Side-chain swaps in a minibinder against a DUF59 domain-containing protein

The target was a DUF59 domain-containing protein from Pseudomonadota.

Target sequence: MAVKITIADDDVALDTGGIAVDAPLREKAIHALRNVYDPELPINIYDLGLIYGLEIDEAAAKAHITMTLTAPNCPVAEELPRQAQAAVAAATGFATTLKLTFDPPWNKNDLTLDVKLALGLL

Starting binder, 63 residues: SENAIMVAKLKIVIKYYRGGVAYFERMKRLRPGSEFDYAGKARKAKAELAYLERELREYKALL

This is the structural model for those sequences.
Amino acid sequence: MAVKITIADDDVALDTGGIAVDAPLREKAIHALRNVYDPELPINIYDLGLIYGLEIDEAAAKAHITMTLTAPNCPVAEELPRQAQAAVAAATGFATTLKLTFDPPWNKNDLTLDVKLALGLL
Amino acid sequence: SENAIMVAKLKIVIKYYRGGVAYFERMKRLRPGSEFDYAGKARKAKAELAYLERELREYKALL
């Protein structure tokens, strides 16, 4: 499922604090994704393991996101992908497409120790 | 020590709650008509953050 996002007055706020202006575009995109949070779990979508792929094609000026949600019937199924796409588009300046997938399903057991702690899984 | 382990755990959880509060406050302002209650999410996260920060101070005092 691809989501088309236009950057406007209601775009996702981009926080460049802690990242250099001239950092590689992939690093900027990851930083931006770390500023988008799941509304049910107090963890950003990148550390929560929702981003399965992030492809930055500088020659074509395009970005592509492959992502999932914590469950297929999640109430954020429309909002969260839109926010992720807007974040990467704003961070890179590139036209950004997104594929939402549930294969493989999200698996909380693959998370880092720090994230498992934050979720109460340890 | 058990207290040192709790301090380390609380610092990690507090880090994520601080980020979540900032995000929910931002979305409250940017998406006031959203079907998601970002104001409620922000209020709840702020209350939990205040509790966690107090717990951190108390555990640090036991070191």
């Amino acid at each position: 499922m691809a989501v088309k996002i236009t950057i406007a007055d209601d775009d996702v706020a981009l926080d460049t604090g802690g990242i250099a202006v001239d950092a590689p575009l992939r690093e900027k995109a990851i930083h931006a994704l770390r500023n988008v949070y799941d509304p049910e779990l107090p963890i950003n979508i990148y550390d929560l393991g929702l981003i399965y792929g992030l492809e930055i094609d500088e020659a074509a000026a395009k970005a592509h996101i492959t992502m999932t949600l914590t469950a297929p019937n999640c109430p954020v199924a429309e909002e969260l992908p839109r926010q992720a796409q807007a974040a990467v588009a704003a961070a890179t300046g590139f036209a950004t497409t997104l594929k939402l997938t549930f294969d493989p399903p999200w698996n909380k057991n693959d998370l880092t120790l720090d994230v498992k702690l934050a979720l109460g899984l340890l | 020590s058990e207290n040192a382990i709790m301090v380390a755990k609380l610092k990690i959880v507090i880090k994520y709650y601080r980020g979540g509060v900032a995000y929910f406050e931002r979305m409250k302002r940017l998406r006031p008509g959203s079907e998601f209650d970002y104001a409620g999410k922000a209020r709840k996260a702020k209350a939990e953050l205040a509790y966690l920060e107090r717990e951190l101070r108390e555990y640090k005092a036991l070191l």

All structures here were predicted, and every outcome was computed from those modelled interfaces rather than measured.

The first variant swapped binder Val13 to Pro in helix 1 and Asp37 to Phe in helix 2. The valine rested against target Ala118, while the aspartate had no steady partner. The pair was computed to be favorable and became the reference, the design on which further swaps were made. The pose shifted, with Pro13 still against Ala118 and Phe37 covering target Pro39 and Val76, the latter taken over from binder Phe36. This new nonpolar contact plausibly helped, though the proline may have contributed.

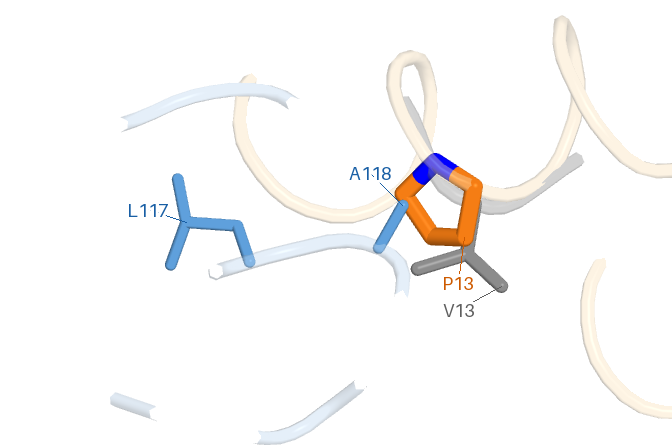
Binder Val13 to Pro beside target Leu117 and Ala118, with the old side chain gray, the new one orange and target residues blue. These views use one predicted model apiece and draw its polar contacts as dashes; the text counts only contacts that most of the models share.

Next, binder Gly19 went to Ala and Gly20 to Val. Both glycines only grazed target Tyr37. The change was predicted to be very harmful, and the binder could no longer be placed reliably. A branched valine may have been too bulky so near the target, but the alanine's effect could not be separated out.

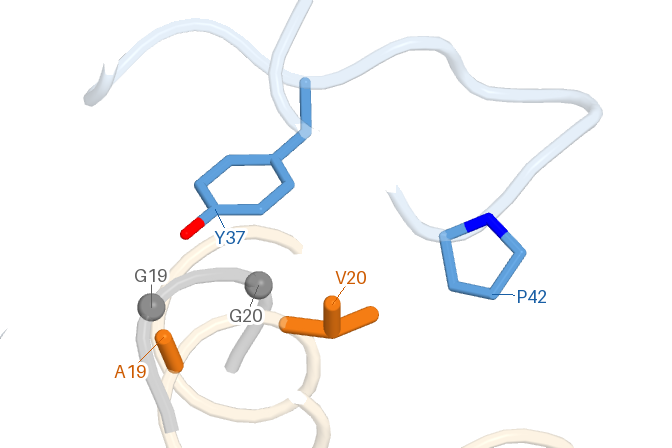
Binder Gly19 to Ala and Gly20 to Val, with target Tyr37 and Pro42.

Binder Gly20 to Val was then paired with Leu30 to Val, shortening a leucine that lay against target Val12 and Ala13. This was computed to be strongly unfavorable, again without a dependable pose. The shared valine at position 20 was the natural suspect.

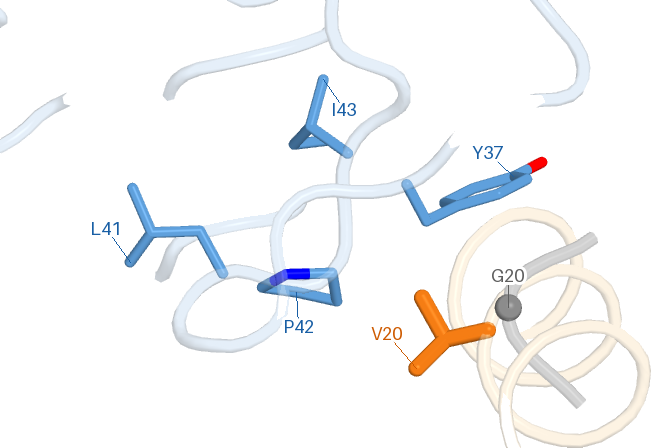
Binder Gly20 to Val near target Tyr37, Leu41, Pro42 and Ile43.

Another variant changed binder Pro13 to Ile and Tyr16 to Leu. The proline touched target Ala118; the tyrosine nestled among target Ile43, Asp47, Val115 and Ala118 and hydrogen-bonded to Asp47. The swaps were predicted to be very harmful and left the binding mode uncertain. Leucine has neither the reach nor the hydroxyl of tyrosine, a plausible cause, although removing the proline could also have mattered.

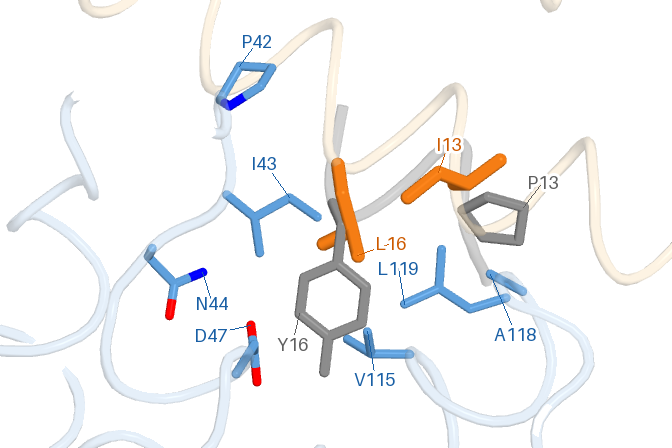
Binder Pro13 to Ile and Tyr16 to Leu, with target Ile43, Asp47, Val115 and Ala118.

Binder Arg31 to Met, in the loop, came together with Lys41 to Glu in helix 2. The arginine formed a salt bridge with target Glu79 while sitting near the like-charged target Arg82, and the lysine bridged to target Glu40 and leaned on Pro39. The combination was computed to be highly unfavorable. No trustworthy pose emerged, but the charge reversal seemed the likelier cause, since it would set a carboxylate opposite Glu40.

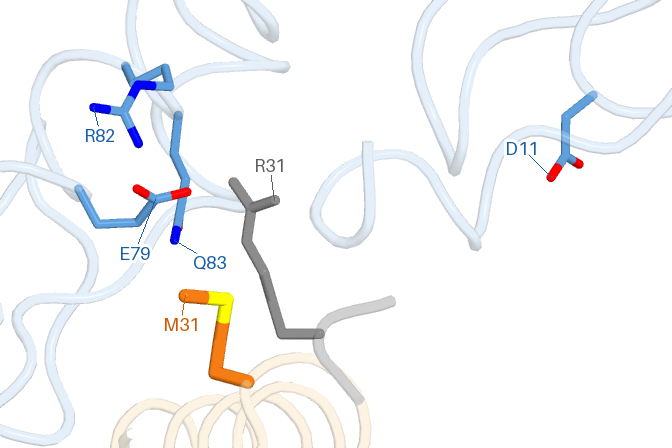
Binder Arg31 to Met near target Glu79, Arg82 and Gln83.

Binder Tyr16 to Phe and Tyr38 to Phe each removed a hydroxyl. Tyr16 had used its own to bond to target Asp47, whereas Tyr38, in helix 2, merely brushed target Glu79. The pair was predicted to be severely harmful, with no well-defined docking. Loss of the Asp47 hydrogen bond was the simplest reading, though Tyr38 could have shared the responsibility.

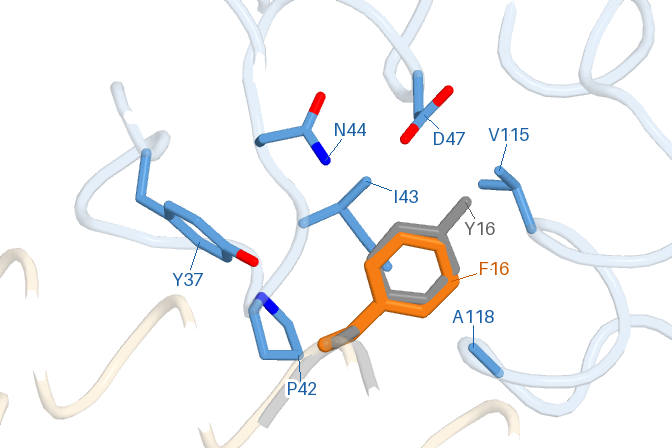
Binder Tyr16 to Phe among target Ile43, Asn44, Asp47 and Val115.

The following variant took binder Tyr17 to Phe and Lys41 to Leu. The tyrosine, in helix 1, lay on target Pro42, and the lysine met target Pro39 and Glu40. This was computed to be unfavorable, and the reference stayed. Phe17 and Leu41 kept their respective proline contacts, but the salt bridge to Glu40 was gone. That suggested nonpolar contact at position 41 could not replace the positive charge.

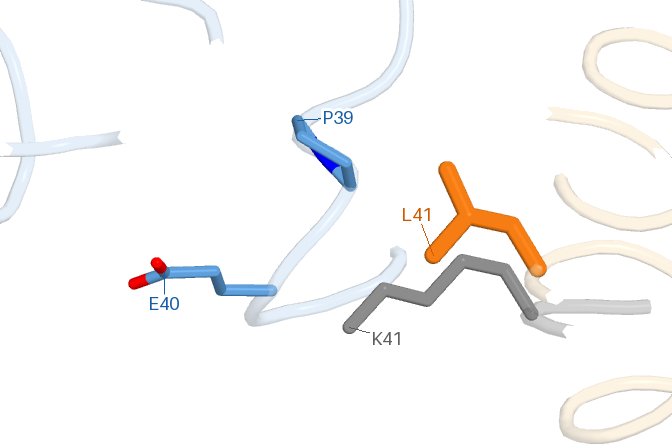
Binder Lys41 to Leu beside target Pro39 and Glu40.

Binder Tyr16 to Gln was combined with Leu30 to Phe, altering the partner of target Asp47 and the side chain against target Val12 and Ala13. The result was predicted to be very harmful, and the complex was too uncertain to read. Glutamine can donate a hydrogen bond, but it probably could not also fill the space of the aromatic ring.

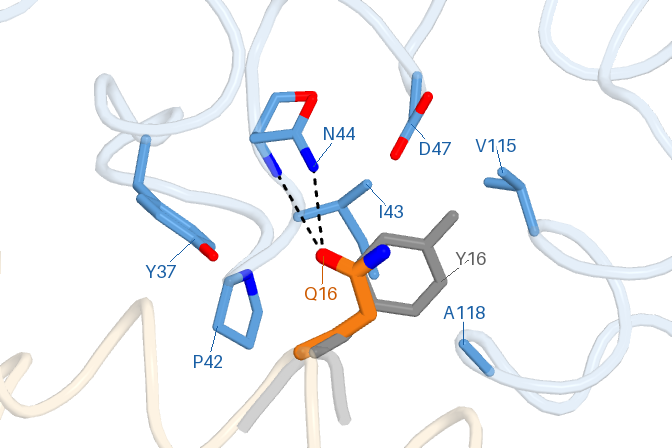
Binder Tyr16 to Gln with target Ile43, Asp47, Val115 and Ala118.

Then came binder Tyr16 to Ile with Arg31 to Lys, at the hydrogen bond to target Asp47 and the salt bridge to target Glu79. These swaps were computed to be strongly unfavorable, leaving no credible placement. Because lysine retained the charge, suspicion fell mainly on the short, nonpolar isoleucine.

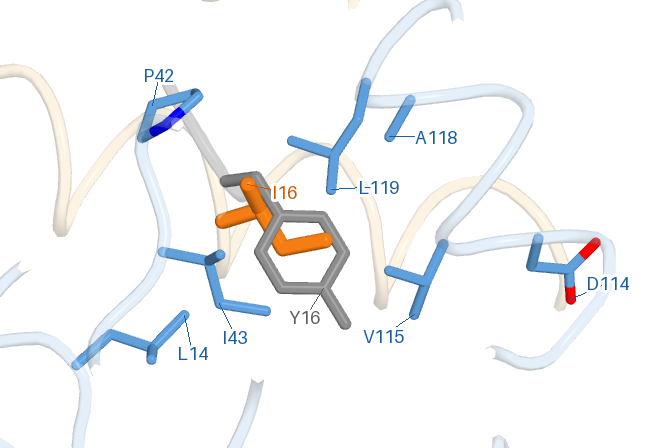
Binder Tyr16 to Ile near target Ile43, Val115 and Ala118.

Binder Tyr16 to Glu and Leu30 to Glu put acids where the tyrosine had met target Asp47 and the leucine had met target Val12 and Ala13. This was predicted to be highly harmful, and the binder found no convincing position. Glu16 would bring negative charge close to Asp47 in partly nonpolar surroundings, which was probably costly.

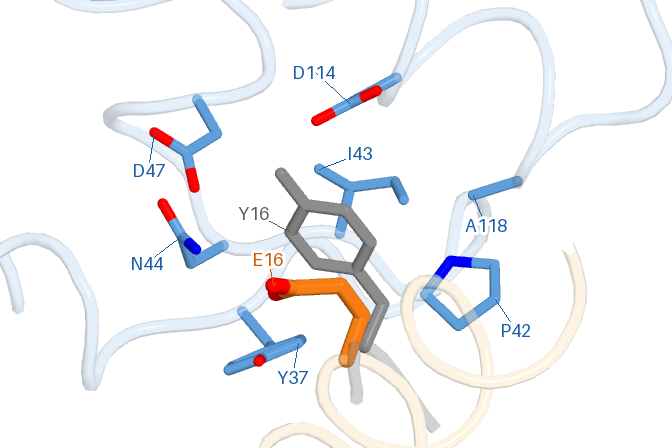
Binder Tyr16 to Glu, with the variant laid onto the reference pose, near target Ile43, Asp47 and Ala118.

Toward the end of helix 1, binder Met27 went to Ile and Leu30 to Ala. The methionine touched target Gln83, and the leucine target Val12 and Ala13. The swaps were predicted to be harmless but offered no clear gain, so they were not kept. Ile27 still reached Gln83, Ala30 had no steady contact, and binder Ile12 picked up target Leu117. The leucine's contacts thus appeared dispensable.

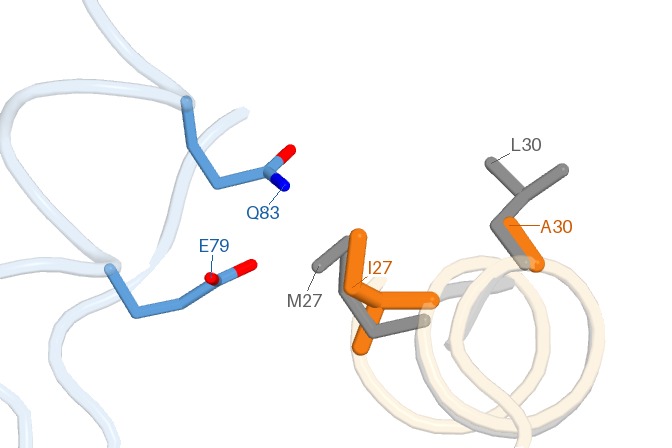
Binder Met27 to Ile and Leu30 to Ala, with the old binder laid onto the new pose, near target Glu79 and Gln83.

Binder Gly20 to Ala was tried with Leu30 to Glu. The glycine had skimmed target Tyr37, while the leucine lay on target Val12 and Ala13. This variant was computed to be favorable and became the reference. Ala20 fitted against target Tyr37 and Pro42, Glu30 made no lasting contact, and binder Ile12 again gained target Leu117. A methyl group probably filled a gap too tight for valine. The tolerance of Glu30 also pointed to Glu16 as the problem in the earlier double glutamate variant.

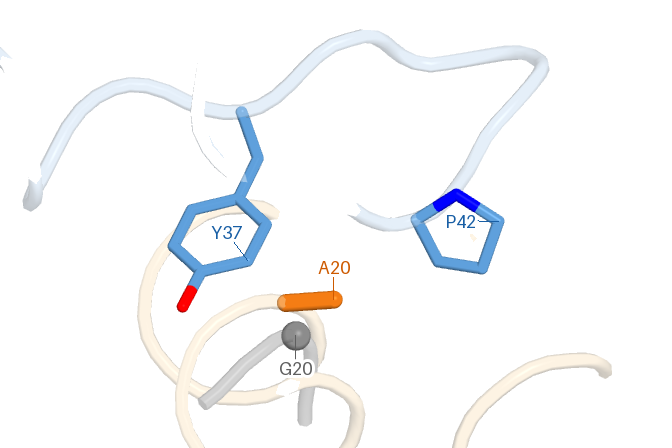
Binder Gly20 to Ala beside target Tyr37 and Pro42.

On that background, binder Lys11 went to Leu and Ile12 to Met, both in helix 1. The lysine lay along target Asp11 and Val12, and the isoleucine against target Asp114 and Leu117. The pair was predicted to be very harmful. Neither new side chain held a steady contact, and binder Lys9 also lost Leu117. Flexible methionine may have seated this end of the helix less well than compact, branched isoleucine.

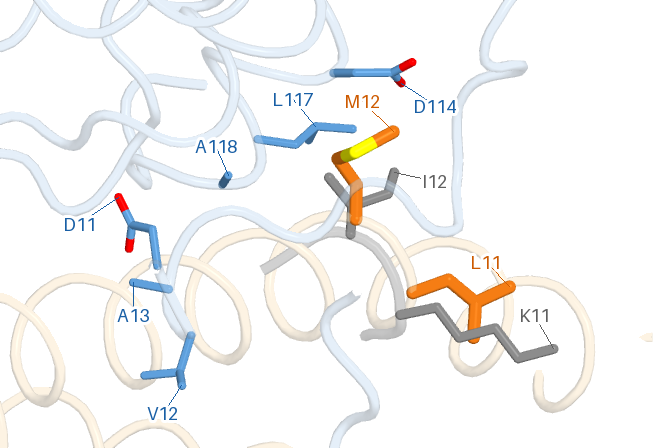
Binder Lys11 to Leu and Ile12 to Met, with target Asp11, Val12, Asp114 and Leu117.

Binder Met27 to His and Tyr38 to Asn replaced one residue resting on target Gln83 and another just reaching target Glu79. The change was computed to be strongly unfavorable. His27 hydrogen-bonded to Gln83, but Asn38 had no steady partner, and target Val76 passed from binder Phe37 back to Phe36. Losing the ring at position 38 may have disturbed helix 2, though a polar residue at 27 could also have been costly.

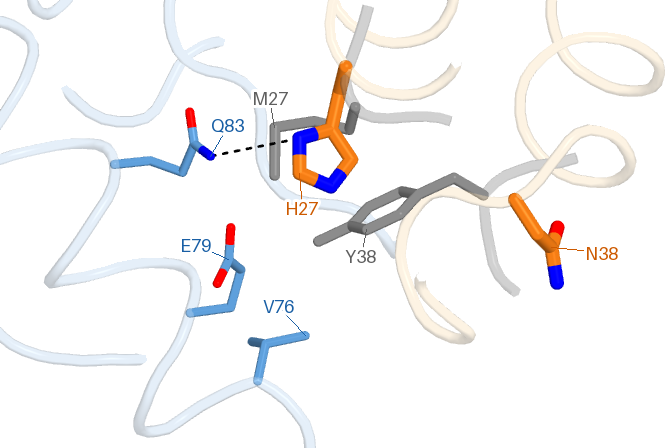
Binder Met27 to His and Tyr38 to Asn, with target Val76, Glu79 and Gln83.

The next swaps were binder Lys9 to Met and Arg31 to Met. The lysine, early in helix 1, touched target Leu117, and the arginine bridged to target Glu79. Together they were predicted to be helpful and were carried forward. Met9 kept the Leu117 contact, while Met31 only brushed target Glu79 and Gln83. An uncharged side chain plausibly suited the leucine better, although neither swap was tested alone. The Glu79 bridge was evidently expendable here, strengthening the case against the earlier Lys41 to Glu.

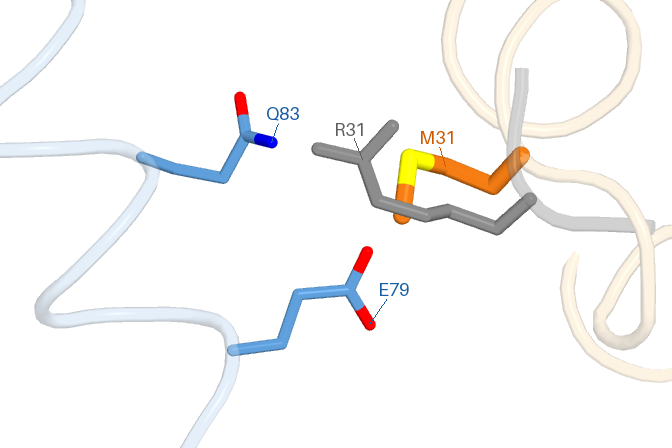
Binder Arg31 to Met beside target Glu79 and Gln83.

Binder Lys11 to Leu returned alongside Ala50 to Arg in helix 2. In the current reference, neither old residue touched the target consistently. The variant was computed to be neutral and was not adopted. Neither new residue engaged the target either. This implicated Ile12 to Met in the earlier loss, with the caveat that Lys11 had still been making contacts then.

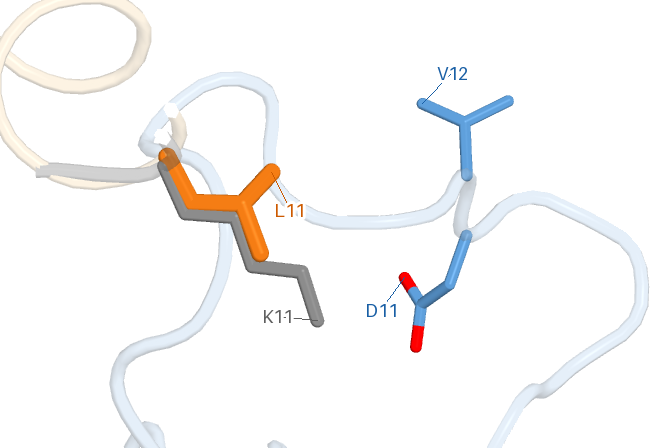
Binder Lys11 to Leu with target Asp11 and Val12.

Binder Phe24 to Trp in helix 1 was paired with Glu35 to Arg in helix 2. The phenylalanine sat on target Pro39, and the glutamate had no steady contact. The pair was predicted to be helpful and became the reference. Trp24 spread over target Pro39, Leu41 and Pro42 and hydrogen-bonded to the backbone of target Asp38, while Arg35 found no regular partner. Binder Phe37 gained target Glu40, binder Tyr38 gained target Val76, and binder Lys41 traded its Pro39 contact for a hydrogen bond to the Glu40 backbone. The indole, with its broader face and NH donor, was the likelier source of the gain, though it was not isolated.

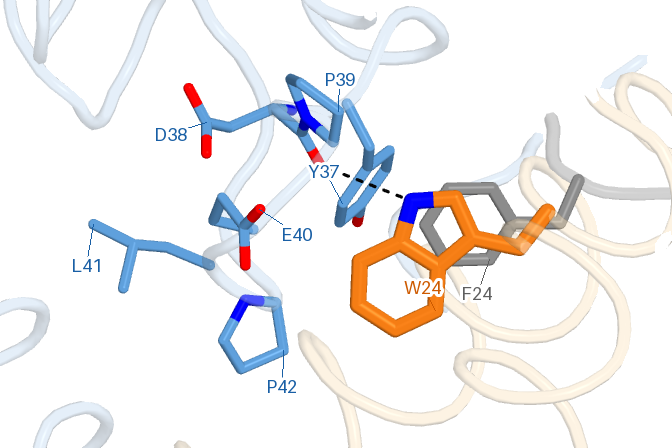
Binder Phe24 to Trp with target residues Tyr37 through Pro42.

That variant was the best overall, with a confidently modelled interface computed to be far more favorable than the starting one. It carried Lys9 to Met, Val13 to Pro, Gly20 to Ala, Phe24 to Trp, Leu30 to Glu, Arg31 to Met, Glu35 to Arg and Asp37 to Phe.

Final binder: SENAIMVAMLKIPIKYYRGAVAYWERMKREMPGSRFFYAGKARKAKAELAYLERELREYKALL

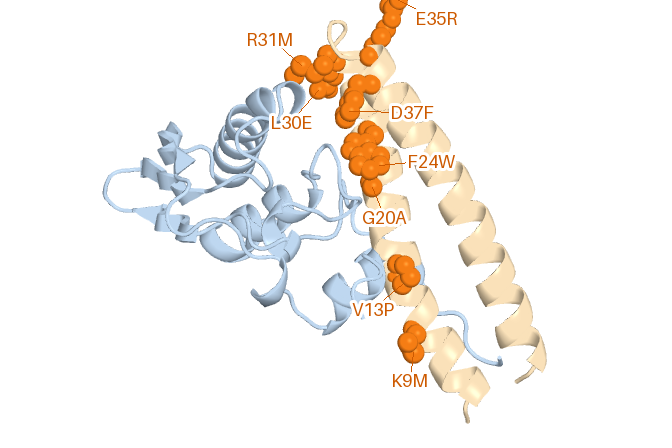
The final complex, with the target pale blue, the binder pale orange and side chains that differ from the start as orange spheres.

Taken together, the predictions favored a binder that covered the target loop from Val36 to Ile43 with aromatic rings: tryptophan at binder position 24, phenylalanine at 37 and the original tyrosines at 17 and 23, with a small alanine at 20. They also favored keeping binder Tyr16, with both its ring and its hydroxyl for target Asp47, and a positive Lys41 opposite target Glu40. Against the target helix bearing Leu117 and Ala118, the preferred binder residues were the nonpolar Met9, Ile12 and Pro13. Binder positions 30, 31, 35 and 50 appeared more forgiving.

Since swaps always came in pairs, these assignments remained inferences. Within that limit, the predictions argued against replacing binder Tyr16 or Tyr38, putting valine at 20 or methionine at 12, and removing or reversing the charge at 41.